# Editing a minibinder against a bacterial DUF4287 protein

The target was a bacterial protein containing a DUF4287 domain. Its binding site spanned a helical region and a set of β-strands, with charged residues on both.

Target sequence: MTGRDDTGPGRSGEGVRPGTGRDRAEWFTVLDAWGAAGRPYREIADWLTGEHGLSTWWAQKLIVEYEQARGVREAGVRPGGTFTVTASKTVGVPVERLFQAFVDDSLRGRWLPGISVQERTVTHGRTARFDWDDGATRVNVGFAATGEGKSQVSVEHERLPDQQAAEDRKAFWRERLAALKALLEGEQR

Starting binder, a minibinder of 63 residues: GVAEILAVFAGREDYLRRRFGPDFSENVADIVADNADGSDEELFRSLFFFFNFQFRRYFYDDD

Predicted structure:
Amino acid sequence: MTGRDDTGPGRSGEGVRPGTGRDRAEWFTVLDAWGAAGRPYREIADWLTGEHGLSTWWAQKLIVEYEQARGVREAGVRPGGTFTVTASKTVGVPVERLFQAFVDDSLRGRWLPGISVQERTVTHGRTARFDWDDGATRVNVGFAATGEGKSQVSVEHERLPDQQAAEDRKAFWRERLAALKALLEGEQR
Amino acid sequence: GVAEILAVFAGREDYLRRRFGPDFSENVADIVADNADGSDEELFRSLFFFFNFQFRRYFYDDD
Repeated sequence: MTGRDDTGPGRSGEGVRPGTGRDRAEWFTVLDAWGAAGRPYREIADWLTGEHGLSTWWAQKLIVEYEQARGVREAGVRPGGTFTVTASKTVGVPVERLFQAFVDDSLRGRWLPGISVQERTVTHGRTARFDWDDGATRVNVGFAATGEGKSQVSVEHERLPDQQAAEDRKAFWRERLAALKALLEGEQR
Repeated sequence: GVAEILAVFAGREDYLRRRFGPDFSENVADIVADNADGSDEELFRSLFFFFNFQFRRYFYDDD
């Protein structure tokens, strides 16, 4: 009985069992033997899904756990060494109002003054992706209705250069989304 | 309640916490706090959407 995957919370008994019958410890042994620790994430994912029949969900879960256990991945760091933060807010308005607060230049300027964005892709009422300000970083936004007259936005800011930038941007988005909530809910009156 | 709802997401929560670190945990706490006066269904929908937003983003090209 290996104790390798019994050392962390929620790991004992949790297995990757997609028709192969292997648990987590067995998969780590397979990955070690194949030399996964020296390979790019995409290569490992393609190998697990293509050669071993894992779903993309289970392959992703396994790779991240493996790389962290083998010291090749820091939490919060994306492939390529940049940082990403996310902030979310629930707002008592219909999702269309919350969506327009991001894509309508005039409305956006009221809560996000002095910031220019360039739309990359937009799916009406669901997602919006922007190049941020000088184009060095990117913002991905998702929208959902969560109840009657109630909706949620999630903002992901990626390509941040270091941990300090990530912390600063997290604080920025938390504060700006709070201001957005106050703005939109104030107008509902 | 909240504990029961978070239990539904426990497998995904553990994965996303490992993937994204403390930022993920802060987001979950913020969503729970934002929905403190709402129904359990509204909280569930908020967490479900957020978890899928994080998961989908990981696998899809952002050109």

All structures and outcomes described here are computed predictions, unverified by experiment.

Initially, binder helix 1 lay against the target's helical region near W57 and V64, and helix 2 followed the target strand from T86 to T90. Helix 3 reached both regions, laying binder F49 and F53 across the strands.

## Mutant 1: E42D

E42D was predicted to bind on a par with the starting design. In binder helix 3, E42 had formed a salt bridge with target K150 and rested against G147. The shorter aspartate gave up G147 but kept the bridge, and binder S46 gained a hydrogen bond to target Q152. The edit was not kept.

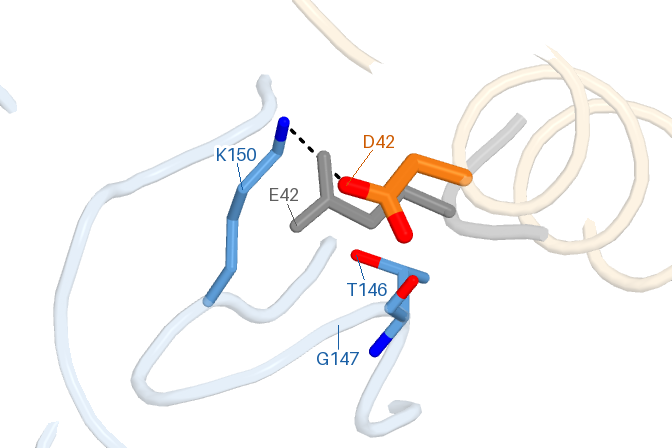
E42D near target T146, G147 and K150, with the old side chain gray, the new one orange and target residues blue. The close-ups each come from a single predicted structure, whose polar contacts are dashed; the text goes by what most predictions agree on, which may be fewer bonds.

## Mutant 2: N52S

According to the model, N52S probably left affinity unaltered. Neither asparagine nor serine at this helix 3 position made lasting contact with the target, so there was apparently little to lose. The starting design remained the best so far.

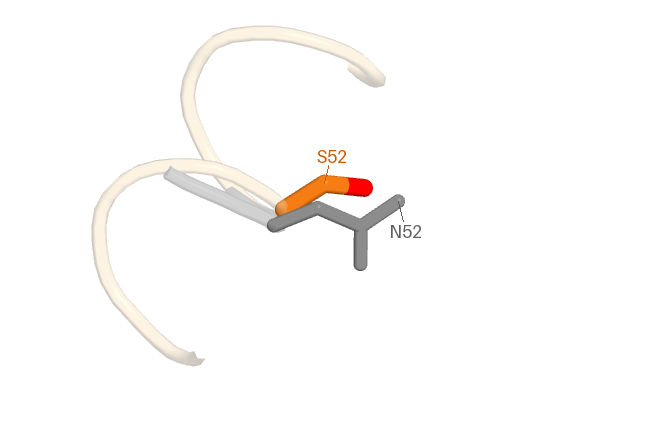
N52S, with no target residue near enough to draw.

## Mutant 3: D63S

D63S was expected to bind just as tightly as the best design so far. The binder's terminal aspartate had only grazed target R138, and serine found no stable partner, suggesting that this side chain contributed little. The edit was set aside.

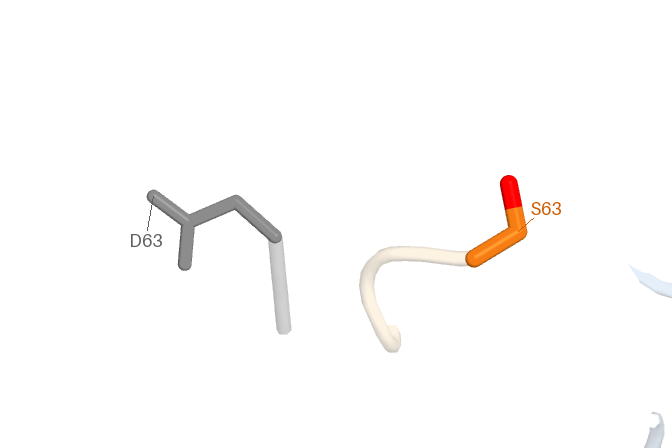
D63S, with the old binder laid onto the new pose and no target residue near enough to draw.

## Mutant 4: F53N

F53N brought a decline in predicted affinity. From binder helix 3, the phenylalanine had covered target V141, G142, S154 and E156, whereas asparagine merely brushed S154. Glycine leaves room on a strand for a broad ring, and a small polar amide probably could not fill that space. The pose also shifted, separating binder F55 from target W57. F53 was retained.

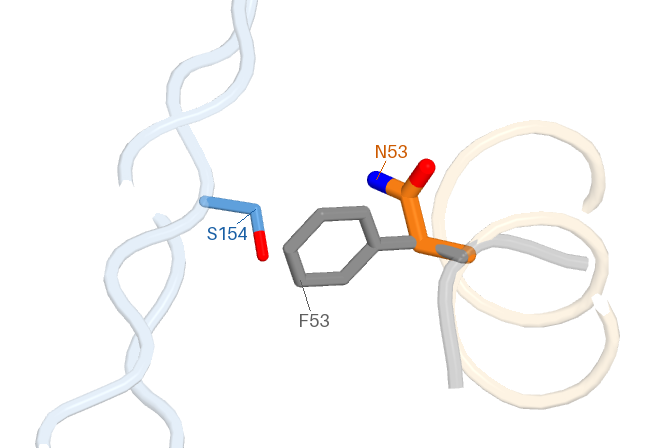
F53N near target S154, with the old binder laid onto the new pose.

## Mutant 5: D14S

D14S made no appreciable difference to modelled complex formation. Neither side chain at this helix 1 position engaged the target steadily. The pose moved and binder R12 and F55 left target W57, but without evident cost. The edit was not adopted.

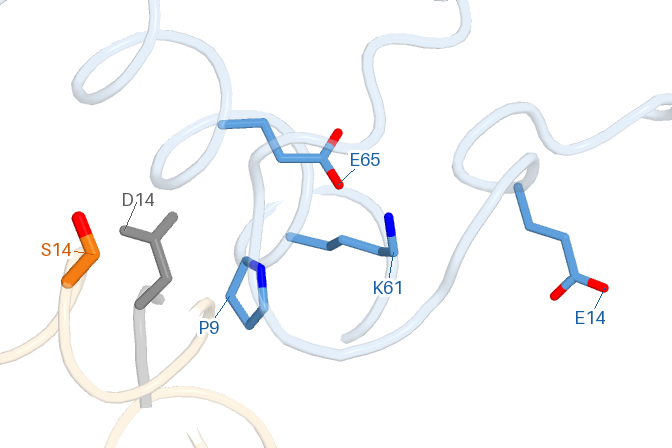
D14S with target P9, E14, K61 and E65.

## Mutant 6: Y15S+F50N+F53Q+D63W

Under Y15S+F50N+F53Q+D63W, the predicted interface became far weaker. Binder Y15 had lain against target W57, Q60, K61 and V64, binder F50 against target T86, and binder F53 across the strands, while D63 was peripheral. The mutant could not be placed reliably, so its contacts were unknown. Replacing aromatic rings with smaller polar groups plausibly removed buried surface, although no single edit could be blamed. All were discarded.

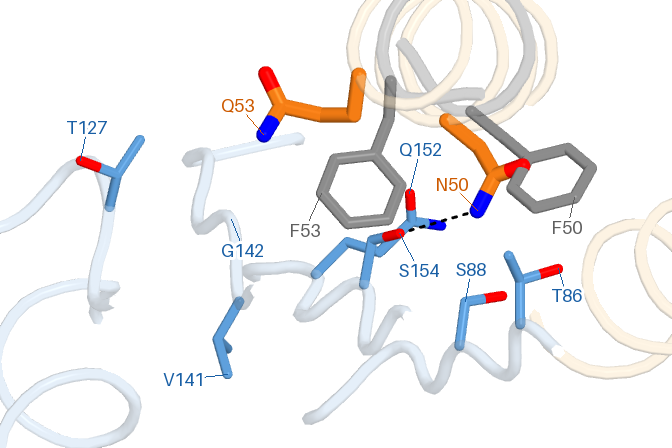
F53Q+F50N with target T86, S88, T127, V141, G142, Q152 and S154.

## Mutant 7: R18D+N35R+E42Q+D62N

R18D+N35R+E42Q+D62N was predicted to bind more loosely than the best design so far. Binder position 18 lost a backbone hydrogen bond to target Q68, position 35 its hydrogen bond to target T90, and position 42 its salt bridge with target K150. In the binder's tail, N62 settled against target R42. The polar losses may together have outweighed that gain, and the set was dropped.

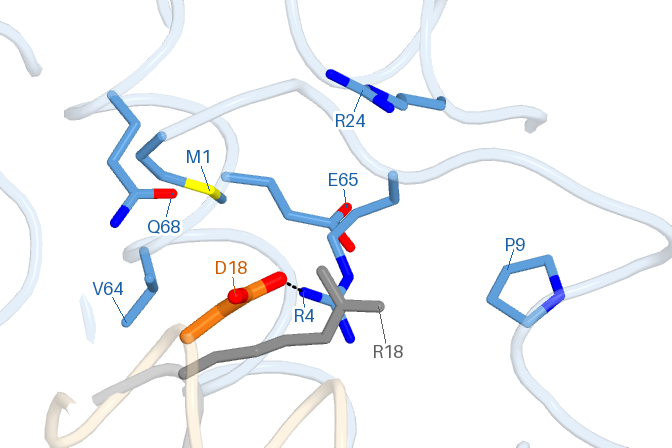
R18D with target M1, R4, P9, R24, V64, E65 and Q68.

## Mutant 8: F49Y

In the model, F49Y probably did not alter affinity. This helix 3 ring had covered target G142, F143 and A144; with a hydroxyl added, it lay against A144 and T146. The strands seemed to accept either ring, although helix 2 lost some packing against target T86 and S88. Phenylalanine stayed.

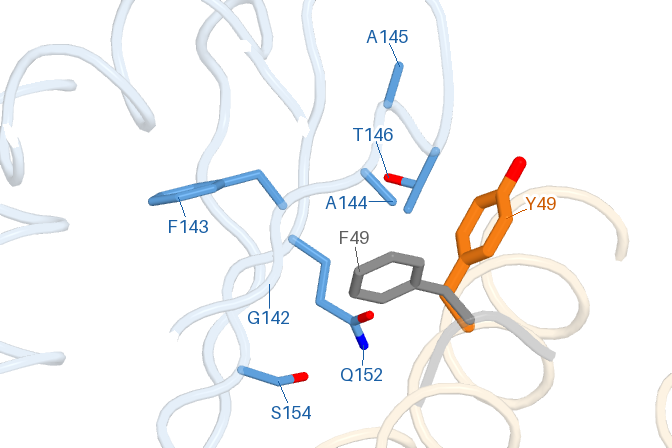
F49Y with target G142, F143, A144, A145, T146, Q152 and S154.

## Mutant 9: R19E

R19E was expected to hold the target as tightly as the best design so far. In binder helix 1, R19 had touched target V64 and shared a backbone hydrogen bond with G76, but sat near the positive R73. Glutamate made no lasting contact. Relief from repulsion may have offset the lost interactions, and the edit was not kept.

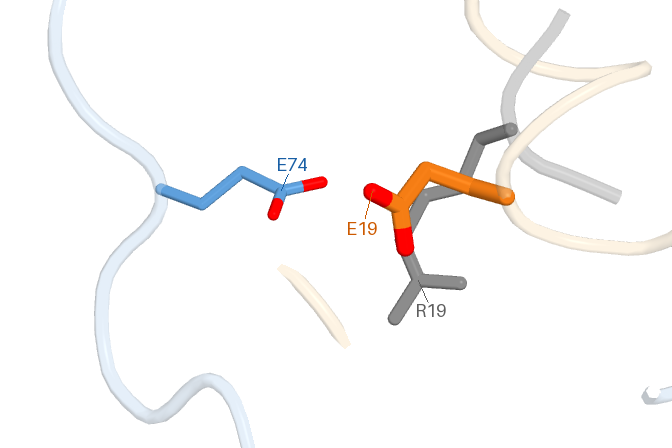
R19E near target E74, with the old binder laid onto the new pose.

## Mutant 10: F20T

Predicted affinity with F20T showed no real departure from the best design so far. The helix 1 ring had only skimmed target G76 and R78, and threonine similarly skimmed A75 and G76. An aromatic residue at the margin was apparently dispensable, but the swap was not adopted.

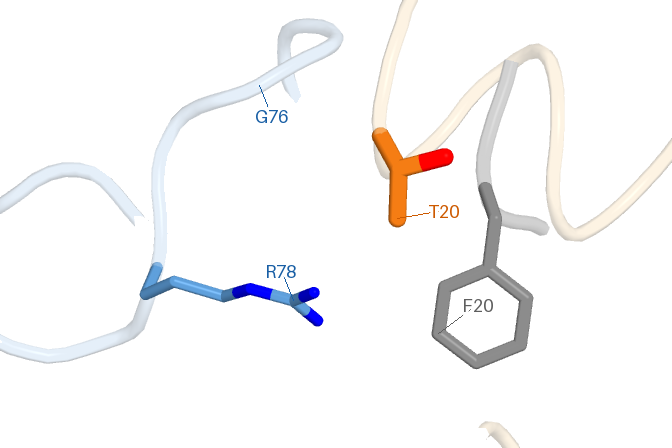
F20T near target G76 and R78.

## Mutant 11: N35S

N35S left computed binding about the same. Serine, shorter than asparagine, lost the hydrogen bond from binder helix 2 to target T90. That bond alone seemed to be worth little, perhaps because water could replace it. The starting design was still the best so far.

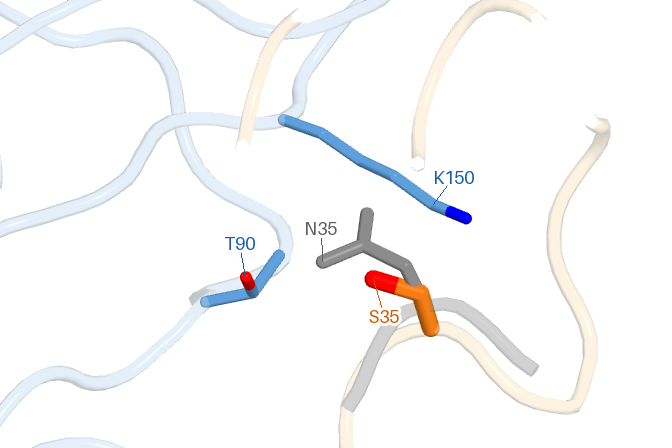
N35S near target T90 and K150.

## Mutant 12: V8F

Under V8F, the predicted interface became far stronger. Valine in binder helix 1 had made no steady contact, but phenylalanine nestled among target W57, K61, V64 and E65. The larger ring probably buried a nonpolar patch formed by tryptophan, valine and the hydrocarbon stems of the charged residues.

The pose shifted too: binder I5 replaced R12 against target W57, and binder E4 formed a salt bridge with target K61. V8F was carried forward as the best design so far.

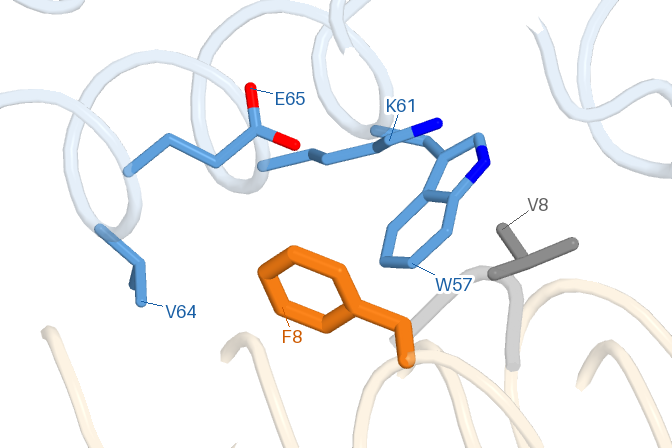
V8F with target W57, K61, V64 and E65, the old binder laid onto the new pose.

## Mutant 13: R19V+D30A+E42N+N52S

R19V+D30A+E42N+N52S was predicted to bind far more loosely than the V8F design. Binder R19, D30 and E42 had formed salt bridges with target E67, R174 and K150, respectively, and binder N52 a hydrogen bond with target Q60. All of these vanished, and in the shifted pose binder I5 left target W57 and binder F8 left target K61. Removing several charge pairs at once may have unseated the binder. The edits were discarded.

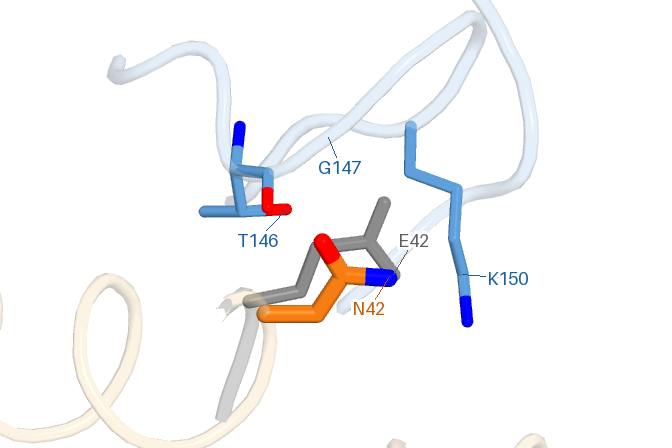
E42N near target T146, G147 and K150, with the old binder laid onto the new pose.

## Mutant 14: D30Y+E42Q+F51Y+F53W

According to the model, D30Y+E42Q+F51Y+F53W probably left affinity unchanged. Binder positions 30 and 42 lost their salt bridges, but Y30 lay against target K89 and R174, hydrogen bonding to K89, and binder E26 paired with target K170. Binder Y51 stayed on target W57 and bonded to the Q60 backbone, while binder W53 still covered target G142 and S154. Gains may have balanced losses, and the V8F design stood.

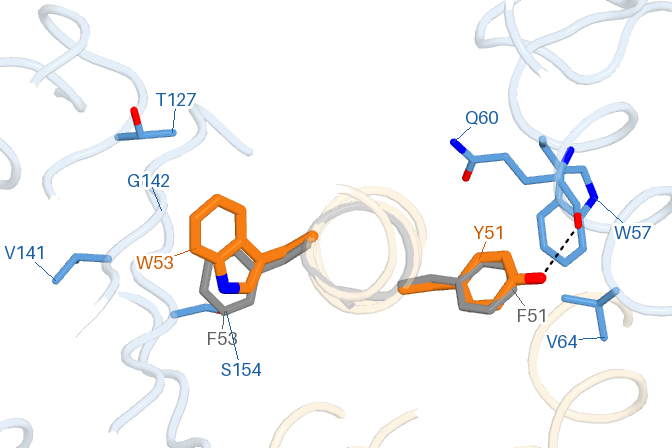
F53W+F51Y with target W57, Q60, V64, T127, V141, G142 and S154.

## Mutant 15: F48H+N52S+Q54I+Y58R

F48H+N52S+Q54I+Y58R improved predicted affinity over the best design so far. All these edits lay in binder helix 3. H48 preserved phenylalanine's contact with target T56 and W57 and added a hydrogen bond to target Q60, as a ring bearing nitrogen can. Binder S52 kept asparagine's bond to that glutamine, while I54 and R58 scarcely reached the target.

Nearby, binder F50, F55 and Y60 gained contact with target T86, I63 and R42, respectively, as binder F59 left R42. Credit could not be assigned to one edit, and the whole set was carried forward.

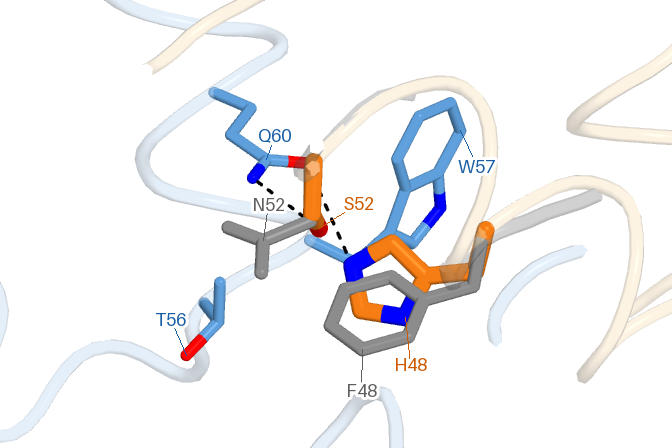
F48H+N52S with target T56, W57 and Q60.

## Mutant 16: E4H+D30E+R58M+Y60F

E4H+D30E+R58M+Y60F caused a large loss in modelled binding. Binder position 4 lost its salt bridge with target K61, and binder F60 no longer rested on target Y41 and R42 as tyrosine had. Binder E30 kept the bridge to target R174, while binder M58 reached target W57 and Q60 in a shifted pose. The end of helix 3 may have been reseated unfavorably, but the cause was not isolated. None of the edits was kept.

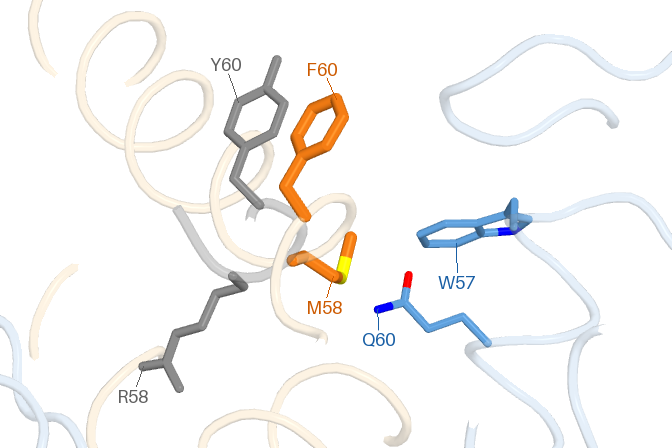
Y60F+R58M near target W57 and Q60, with the old binder laid onto the new pose.

## Mutant 17: F44M

F44M was expected to bind more tightly than the best design so far. The helix 3 phenylalanine had touched target W57, yet methionine made no stable contact. Instead, binder F9 met target W57, binder S46 hydrogen bonded to target Q152, and binder D62 paired with target R42. Binder E4 lost its bridge, and H48 its contacts with target T56 and Q60. A flexible side chain may have let its neighbors settle, though the contacts did not fully explain the gain. The edit was carried forward.

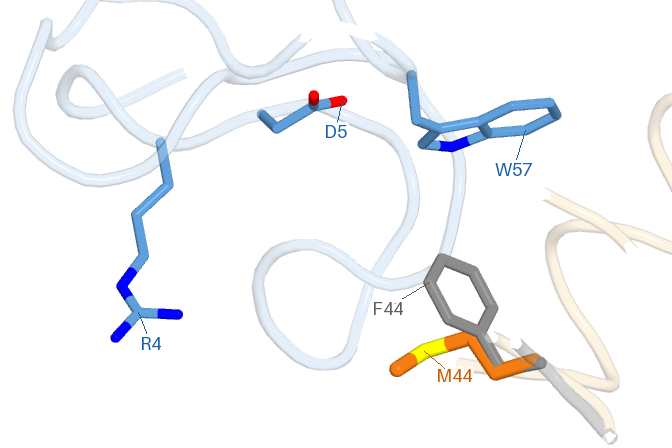
F44M with target R4, D5 and W57.

## Mutant 18: F9H+R18E+D30Q+F53I

Under F9H+R18E+D30Q+F53I, the predicted interface became far weaker. Binder H9 only grazed target W57, binder Q30 lacked the salt bridge to target R174, and position 18 remained out of contact. Binder I53 kept only target E156 from phenylalanine's broad footprint, and the pose shifted. This fitted a need for a flat ring at position 53, although the other edits could have contributed. The set was rejected.

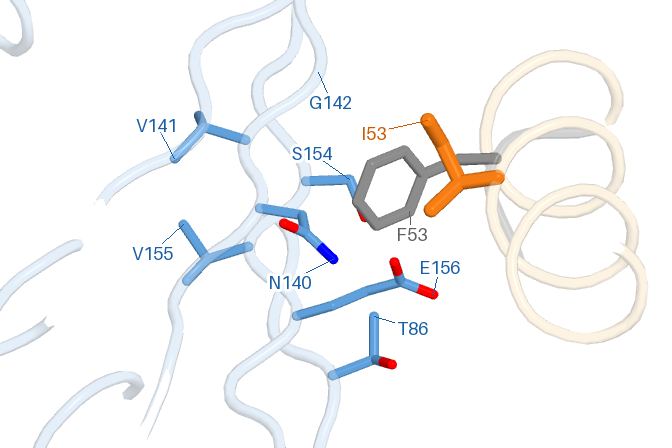
F53I with target T86, N140, V141, G142, S154, V155 and E156.

## The final design and what the target favored

The overall best was mutant 17, carrying V8F+F44M+F48H+N52S+Q54I+Y58R. It was predicted to bind far better than the start, with a confidently modelled interface.

Final sequence: GVAEILAFFAGREDYLRRRFGPDFSENVADIVADNADGSDEELMRSLHFFFSFIFRRRFYDDD

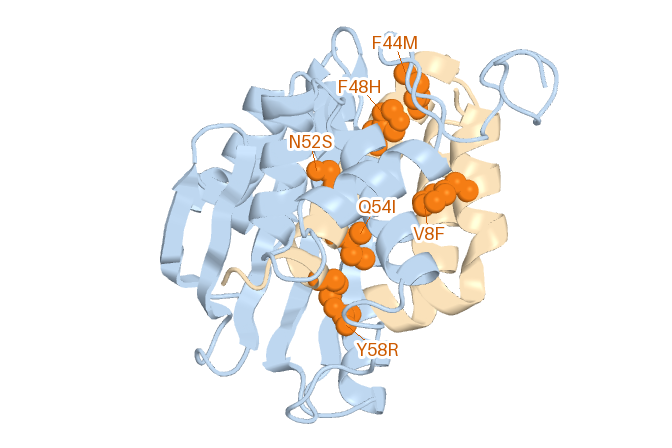
The whole final complex, with the target pale blue, the binder pale orange and side chains that differ from the start as orange spheres.

The predictions favored aromatic anchors on both parts of the site. On the helical region, binder F8 filled the patch around target W57 and V64, with binder I5, F9, H48 and F51 also gathered around that tryptophan. Binder F55, F59 and Y60 extended the packing toward target I63 and Y41. On the strands, the predictions favored rings at binder positions 49 and 53. Tyrosine was tolerated at 49, and tryptophan, alongside other edits, at 53.

Around these anchors, the favored design matched charges: binder R19 with target E67, and binder acids at 23, 26, 30, 34, 42 and 62 with target lysines and arginines. Binder R57 paired with target E156 and E158. Some polar contacts could be given up or exchanged, but mutants that lost several with little compensation fared poorly. The predictions argued against such wholesale removal, and against replacing the ring at binder position 53 with a small polar side chain.